The nanobody covered a largely helical surface of an AraC-family transcriptional regulator from Pseudomonadota, with aromatic, aliphatic and charged side chains all within its reach. Every structure here was modelled, and each verdict on binding came from computation rather than measurement.

Target sequence: MKNDSEIGLHCPDRRVVNAVGLMRQRTFEPGSIASIAQAIGTTERELTRLFRKHLRVAPLQYWRGMRLNTAKWMVVNSDRSITQIAYECGFTDSSHLIHWFKREYNVTPSKLRRLQSDFGVH

Starting nanobody: QVKLEESGGGLVQAGGSLRLSCAASGRTLSIFTMGWFRQTPGKERELVAAISWFSGSTHYADSVKGRFTISRDNAKSTVYLQMNSLKPEDTAVYYCAAEGLGGRFAYWGPGTQVTVSS

The two are predicted to dock like this:
Amino acid sequence: MKNDSEIGLHCPDRRVVNAVGLMRQRTFEPGSIASIAQAIGTTERELTRLFRKHLRVAPLQYWRGMRLNTAKWMVVNSDRSITQIAYECGFTDSSHLIHWFKREYNVTPSKLRRLQSDFGVH
Amino acid sequence: QVKLEESGGGLVQAGGSLRLSCAASGRTLSIFTMGWFRQTPGKERELVAAISWFSGSTHYADSVKGRFTISRDNAKSTVYLQMNSLKPEDTAVYYCAAEGLGGRFAYWGPGTQVTVSS
């Protein structure tokens, strides 16, 4: 078994940590991966390489995942309409949210809510 | 990969309190949600509480609302479950679990026993 000490010898790149921090601060703001890369002193190409190496996903997929995670929490924890959730989470409309939500979670927001599910564990 | 390890379980009298901890290691930036599940023999695991790794938003099963509090310390990659006003029906194995981009709780700890006696 590879243990945590071997993982610690290959510490995550600080630029990945910093980029994630900025994405969290700017979760719903307009912006591009290029702007995140510039703010931490690297290029979009290098940031993409680092994200794929350390997180196994592209930076945009990761950042959109934060928005989708927030939307899922609102679906489960509130009675807000799917249209309201889309707007509040930075999607252009409900169709835009539904498209990415279904790709990420394999269930629509409305279906998840109808299942009365604690995060789809049913 | 992500590895989870629970601690803090044990035997407690009804009305008492326990605090569970779950330490995450490995690719912890892949975690979007941490949760606590519990299971009694012969029953399915049920979600007890969940917390968003990035926003700190929380969710609780109705049976534990007002008695249990989930919290996180992202610097330590650790999630806590404070369990107050414990009842015998809270007796179960408690599992820490983590959810990433796919929205499925894919990472699980080995579990810790909580026993609440009358």

Numbering ran sequentially along each chain, not by an antibody scheme, and all mutations were in the binder. At the start, its CDR1 loop lay against target V17, V20 and Y62, CDR2 against target M66 and W73, and CDR3 near target K72 and E104. This design was the first baseline, the best so far on which each step built.

Step 1 was S30I+S57F+G102P. Binder S30 in CDR1 had grazed target L55, S57 in CDR2 had rested on target W73, and G102 in CDR3 had brushed target E104 and Y105. The variant was predicted to associate far less readily than the baseline and was dropped. It had no reliable pose, so contacts could not explain the loss. Added bulk or a proline-stiffened CDR3 might have been responsible.

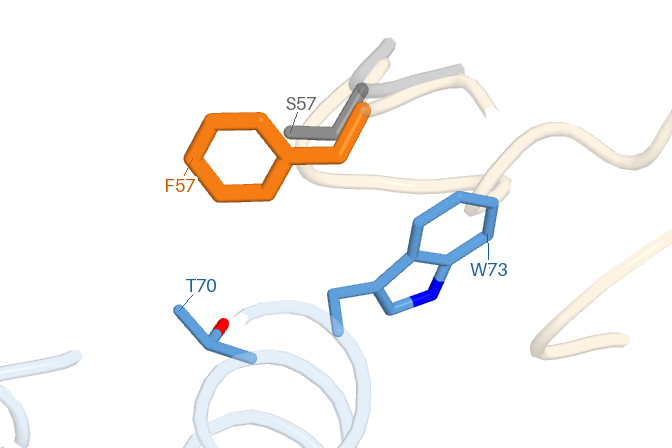
S57F overlaid on the earlier pose near target T70 and W73, with the old side chain gray, the new one orange and target residues blue. In every panel, a dashed line is a polar contact in that particular model; the text counts only contacts that most of the models share.

Step 2 was R27T+S30A, both in CDR1. Binder R27 had hydrogen-bonded to the backbone of target H54 while sitting near the like-charged target R56, and S30 had grazed target L55. After R27T+S30A, the binder showed a predicted gain in affinity and became the baseline. The pose shifted: T27 packed against target C11, T28 hydrogen-bonded to the backbone of target H10, and L29 reached target L9. A30 still only grazed L55. Relief of charge repulsion and a closer fit to the target's N-terminal loop probably outweighed the contacts lost with target V76 and Q61.

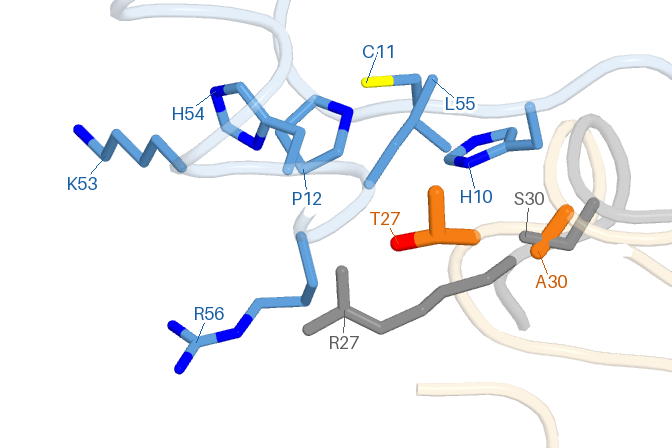
R27T+S30A near target H10, C11, H54, L55 and R56.

Step 3 was T27D+F32Y, again in CDR1. Binder T27 had lain against target C11, and F32 against target Y62, G65, M66 and N69. The complex with this variant was modelled to bind far less tightly than the baseline, which stood. Y32 donated a hydrogen bond to the backbone of target Y62 but lost M66, while D27 only skimmed target H54. The backbone pairing of binder T28 with target H10 disappeared, and the new bond apparently could not compensate.

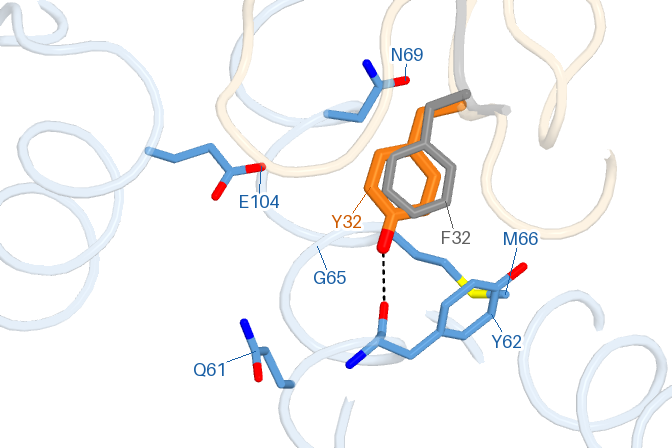
F32Y among target Y62, G65, M66 and N69.

Step 4 was F32K+W53S. Binder F32 had covered the helix around target Y62 and M66, and W53 in CDR2 had touched target L9. Here the pair sharply lowered predicted binding and was discarded. No trustworthy pose emerged. Trading aromatic rings for a charged and a small polar side chain plausibly removed too much nonpolar packing.

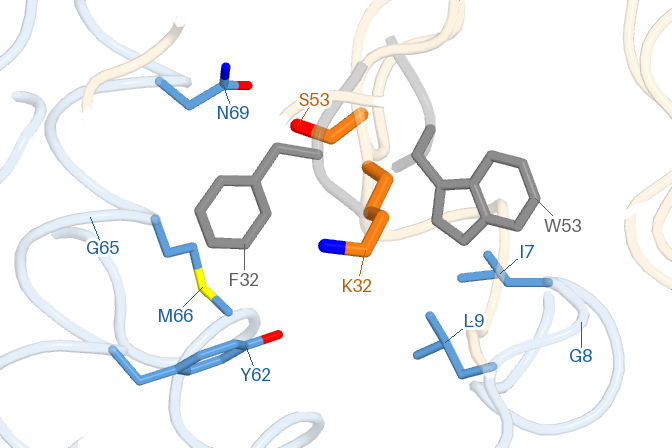
F32K+W53S overlaid on the earlier pose, near target L9, Y62, M66 and N69.

Step 5 was G26P+T28L in CDR1. Binder G26 had brushed target H10, and T28 had bonded to that residue's backbone through both main chain and side chain. For this binder, the computed association was strongly disfavored relative to the baseline, which was retained. P26 still brushed H10, but L28 merely grazed target G8, and binder L29 lost target V16. Leucine has no hydroxyl and proline restricts the backbone, so either could have loosened the pairing between the loops.

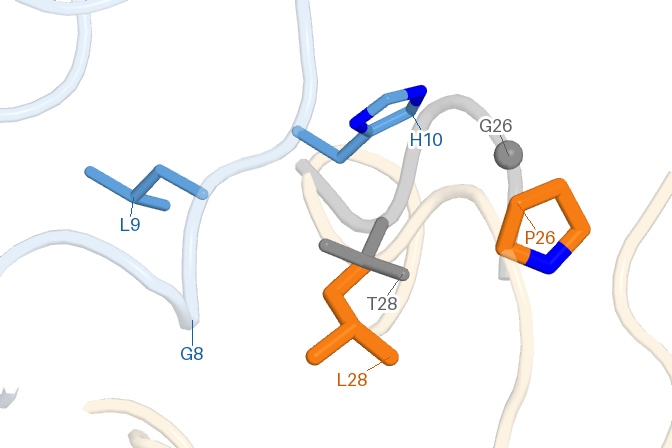
G26P+T28L beside target G8, L9 and H10.

Step 6 was T28G+A50Y. Binder T28 had hydrogen-bonded to target H10, and A50 in CDR2 had sat against target F119. The variant was expected to associate much less readily than the baseline and was set aside. Its placement was too uncertain for contacts to be read. Glycine may have left CDR1 too flexible, or tyrosine may have crowded target F119.

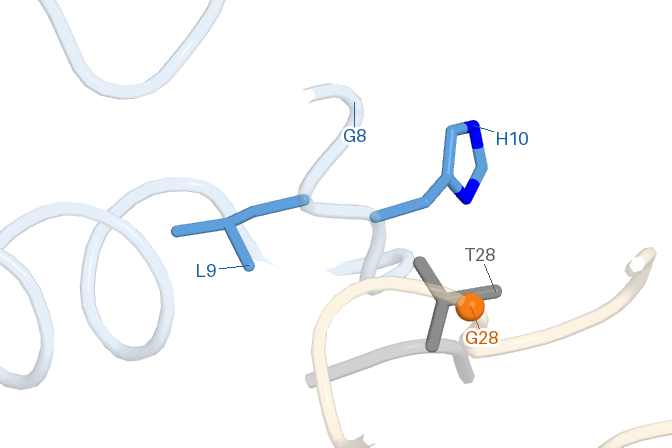
T28G overlaid on the earlier pose, beside target G8, L9 and H10.

Step 7 was L29G+E99N+G102Y. Binder L29 had nestled among target L9, H10, C11, V16, V17 and V20. In CDR3, E99 had formed a salt bridge with target K72 and a hydrogen bond with N69, and the G102 backbone had bonded to target E104. After these mutations, the binder showed a large predicted loss in affinity, and the baseline stayed. No dependable pose was found. Emptying the leucine's hydrophobic site was a likely cost, though inseparable from the CDR3 changes.

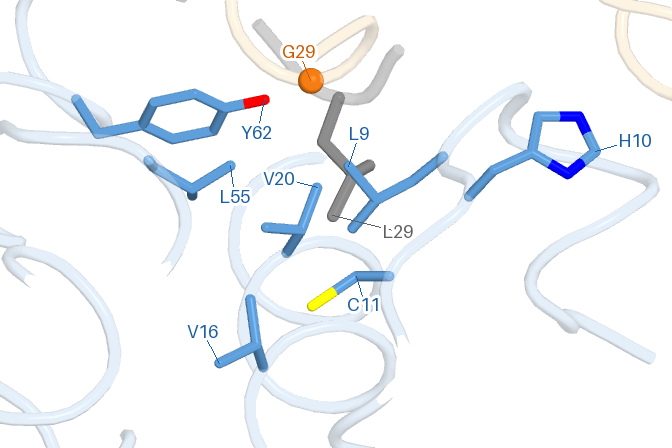
L29G near target L9, C11, V16, V20 and Y62.

Step 8 was T27L+G100K. Binder T27 had touched target C11, and G100 in CDR3 had skimmed target E104. The resulting complex was predicted to bind far less tightly than the baseline and was not kept. In a shifted pose, L27 met target L9, K100 found no lasting partner, and the bonds from binder T28 to target H10 broke. The larger side chains may have pushed CDR1 out of register.

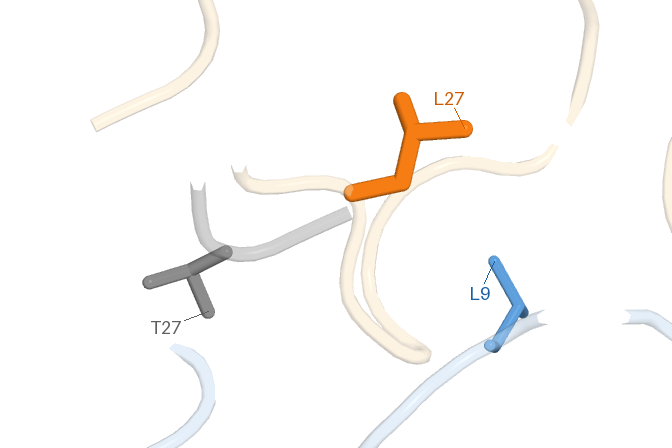
T27L beside target L9, with the old binder overlaid on the new pose.

Step 9 was T27I+L29T+W53E. Binder T27 had rested on target C11, L29 had filled the site between the target's N-terminal loop and V16, V17 and V20, and W53 had touched target L9. Here the mutations lowered computed binding, plainly but not drastically, and were dropped. I27 moved onto target H10, T29 kept only target V20 and a backbone bond to Y62, and E53 made no stable contact. The more polar replacements probably left the nonpolar patch poorly covered.

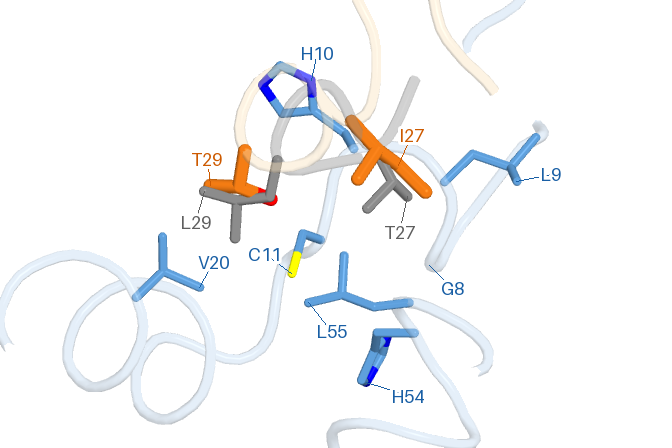
T27I+L29T near target L9, H10, C11 and V20.

Step 10 was S52L+E99Q+F105W. Binder S52 in CDR2 had touched target W73, E99 had paired with target K72 and N69, and F105 in CDR3 had no persistent contact in this baseline. For the binder carrying all three, predicted association was favored, and it became the new baseline. L52 packed against target N69, W73 and F119. Q99 exchanged the salt bridge for hydrogen bonds to target K72 and the F119 backbone, while W105 leaned on target F119 and bonded to the D118 backbone. Together they seemed to grip the target's C-terminal tail, aided by hydrogen-bond donors that glutamate and phenylalanine side chains lack.

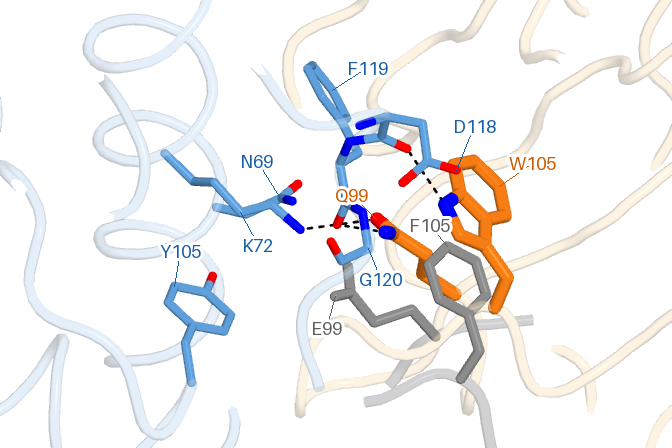
E99Q+F105W near target N69, K72, D118 and F119.

Step 11 was S57K+G102N. Binder S57 had lain on target W73, and G102 had lightly touched target E104, Y105 and V121. The variant was predicted to associate more readily than the baseline and replaced it. K57 spanned target T70 and W73, whereas N102 only brushed target E104 and Y105. Binder G103 gained a main-chain hydrogen bond with target V121, although Q99 stopped packing against target F119. Lysine's long, flexible stem and a small adjustment of CDR3 could both have helped.

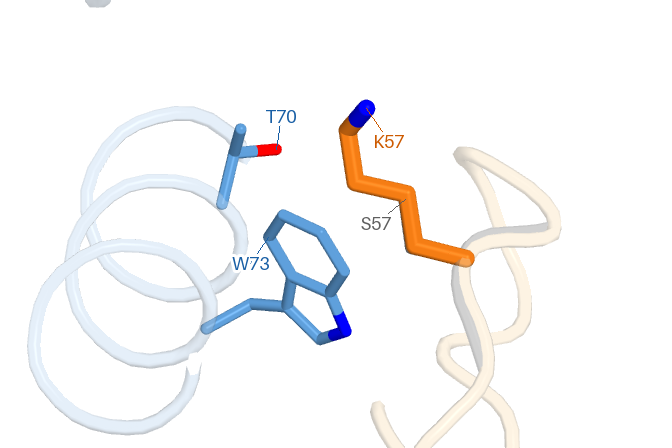
S57K beside target T70 and W73.

Step 12 was G26H+F32Y in CDR1. Binder G26 had grazed target H10, and F32 had packed against target Y62, G65, M66 and N69. After G26H+F32Y, the binder showed a steep drop in modelled affinity, leaving the baseline unchanged. It had no credible pose. This second loss involving F32Y suggested that the site disliked an added hydroxyl, although that mutation was never tested alone.

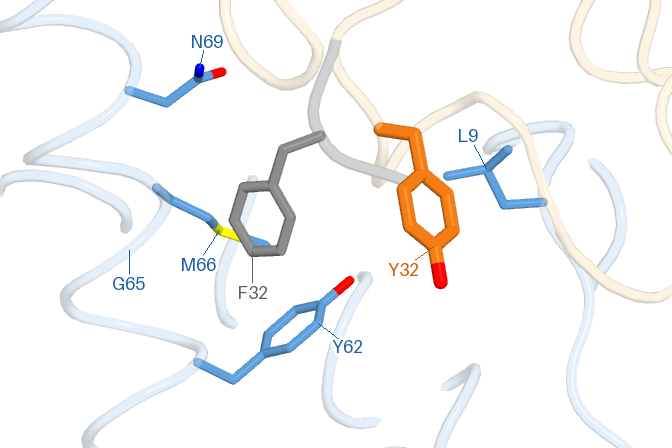
F32Y overlaid on the earlier pose, near target Y62, G65, M66 and N69.

Step 13 was T33R+A50G+G103Q. Binder T33 in CDR1 had hydrogen-bonded to target N69 and, like A50, touched target F119. G103 in CDR3 had paired with the backbone of target V121. The complex was computed to bind much less tightly than the baseline, and the mutations were discarded. R33 sat close to the positive target K72, while G50 and binder L52 both lost target F119. Q103 bonded to target K72 and packed against Y105, but repulsion and a looser hold on the tail probably dominated.

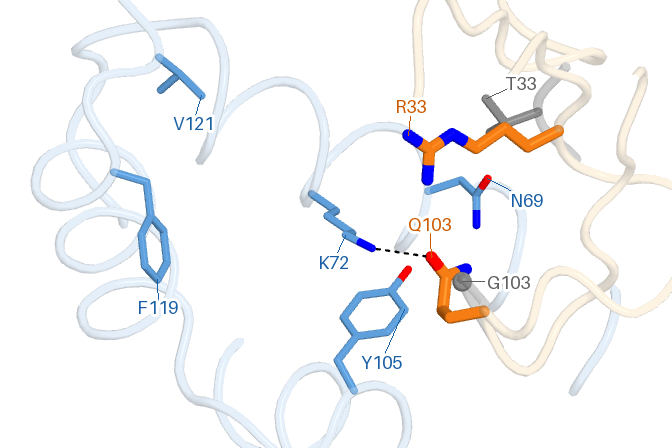
T33R+G103Q near target N69, K72, Y105, F119 and V121.

Step 14 was T28Y+L29F+W105M. Binder T28 had engaged target L9 and H10, L29 had occupied its hydrophobic site, now including target L55, and W105 had held target D118 and F119. Here the mutations greatly lowered predicted binding and were not carried forward. The pose could not be established. The rings may have overfilled the CDR1 site, and methionine could not supply tryptophan's hydrogen bond.

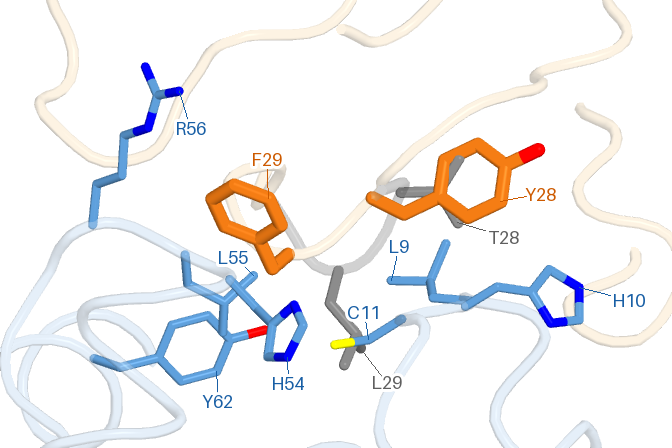
T28Y+L29F overlaid on the earlier pose, near target L9, H10, C11 and L55.

Step 15 was W53L+F54I+S55N in CDR2. Binder W53 had bonded to the backbone of target I7 and packed against G8 and L9. F54 had touched target L9, V20, R24, Y62 and M66, and S55 had grazed target T70. For this binder, modelled association was heavily disfavored, so the baseline held. The pose moved, L53 and N55 had no stable contacts, and I54 touched only target T27. CDR1 also lost target H10 and C11, suggesting that the CDR2 rings had helped hold the N-terminal loop.

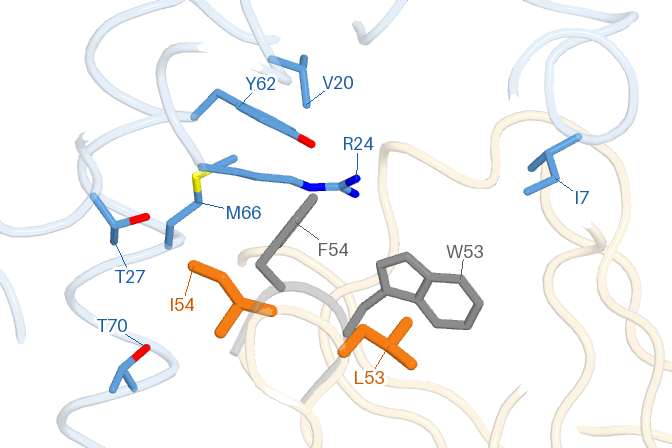
W53L+F54I near target I7, V20, R24, T27, Y62 and M66.

Step 16 was L29F+L52Q+L101F. Binder L29 had bridged the target's N-terminal loop and nearby helices, L52 had touched target N69, W73 and F119, and L101 in CDR3 had lain against target V57, Q61, G65 and E104. The variant was expected to associate far less readily than the baseline and was dropped. In an altered pose, F29 kept target V17 and V20 but lost the loop, and F101 retained only target V57. Q52 bonded to target N69 and T70 but gave up F119. Leucine's shape and nonpolar character apparently suited these sites better.

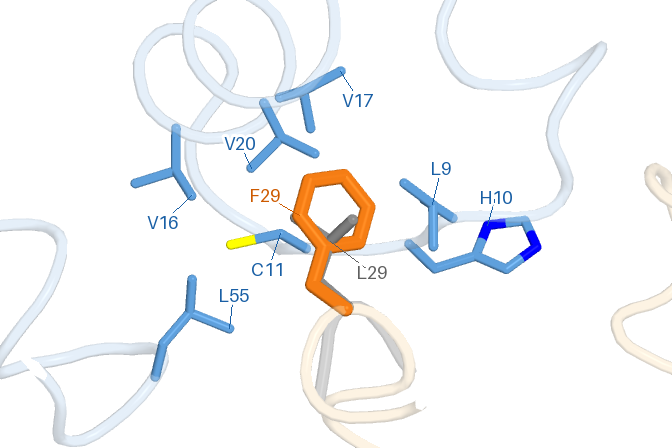
L29F near target L9, C11, V16, V17, V20 and L55.

Step 17 was L29V+A50L+G103R. Binder L29 had packed between target L9, V20 and their neighbors, A50 had touched target F119, and G103 had bonded to target V121. After these mutations, the binder showed a large loss in predicted affinity, and the baseline remained. The pose shifted, V29 and L50 had no lasting contacts, and R103 only grazed target W73. Valine may have been too short for its site, while the larger residues may have crowded the tail.

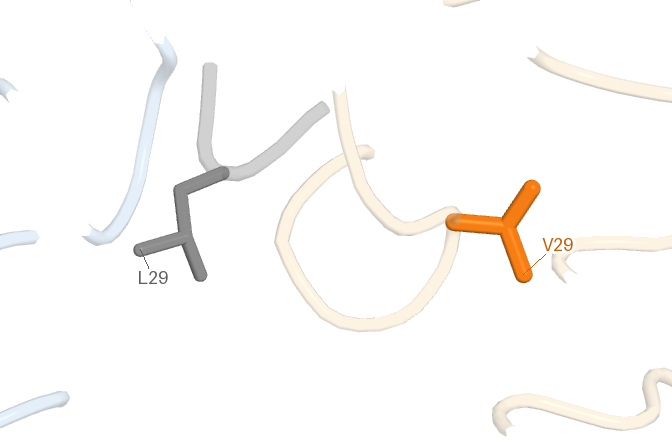
L29V, with the old binder overlaid on the new pose and no target residue near enough to draw.

The best design was the one from step 11, carrying R27T+S30A+S52L+S57K+E99Q+G102N+F105W. It was predicted to bind far better than the start, with a confidently modelled interface.

Final nanobody: QVKLEESGGGLVQAGGSLRLSCAASGTTLAIFTMGWFRQTPGKERELVAAILWFSGKTHYADSVKGRFTISRDNAKSTVYLQMNSLKPEDTAVYYCAAQGLNGRWAYWGPGTQVTVSS

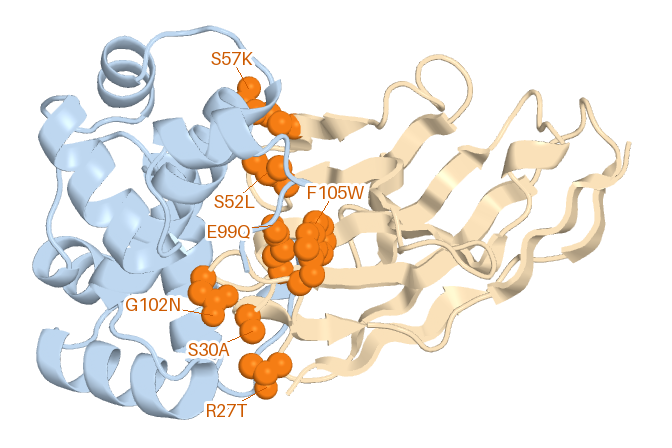
The final complex, with the target pale blue, the binder pale orange and side chains that differ from the start shown as orange spheres.

Because mutations always came in groups, individual preferences remained inferences. The predictions favored a binder that held both ends of the target against the helical surface between them. At the N-terminal end, that meant threonines at binder 27 and 28 to meet target C11 and the H10 backbone, leucine at 29 to fill the hydrophobic site, and tryptophan at 53 over target G8 and L9. Across the helices, they favored phenylalanines at 32 and 54 against target Y62 and M66, leucine at 101 near target V57, and a flexible lysine at 57 along target T70 and W73.

Around target F119 in the tail, the predictions favored small residues at binder 33 and 50, leucine at 52, glutamine and tryptophan as hydrogen-bond donors at 99 and 105, and glycine at 103 beside target V121. They disfavored variants that resized L29, replaced T28 or the aromatics at 32, 53 and 54, added bulk at 50 or 103, or placed arginine near target R56 or K72.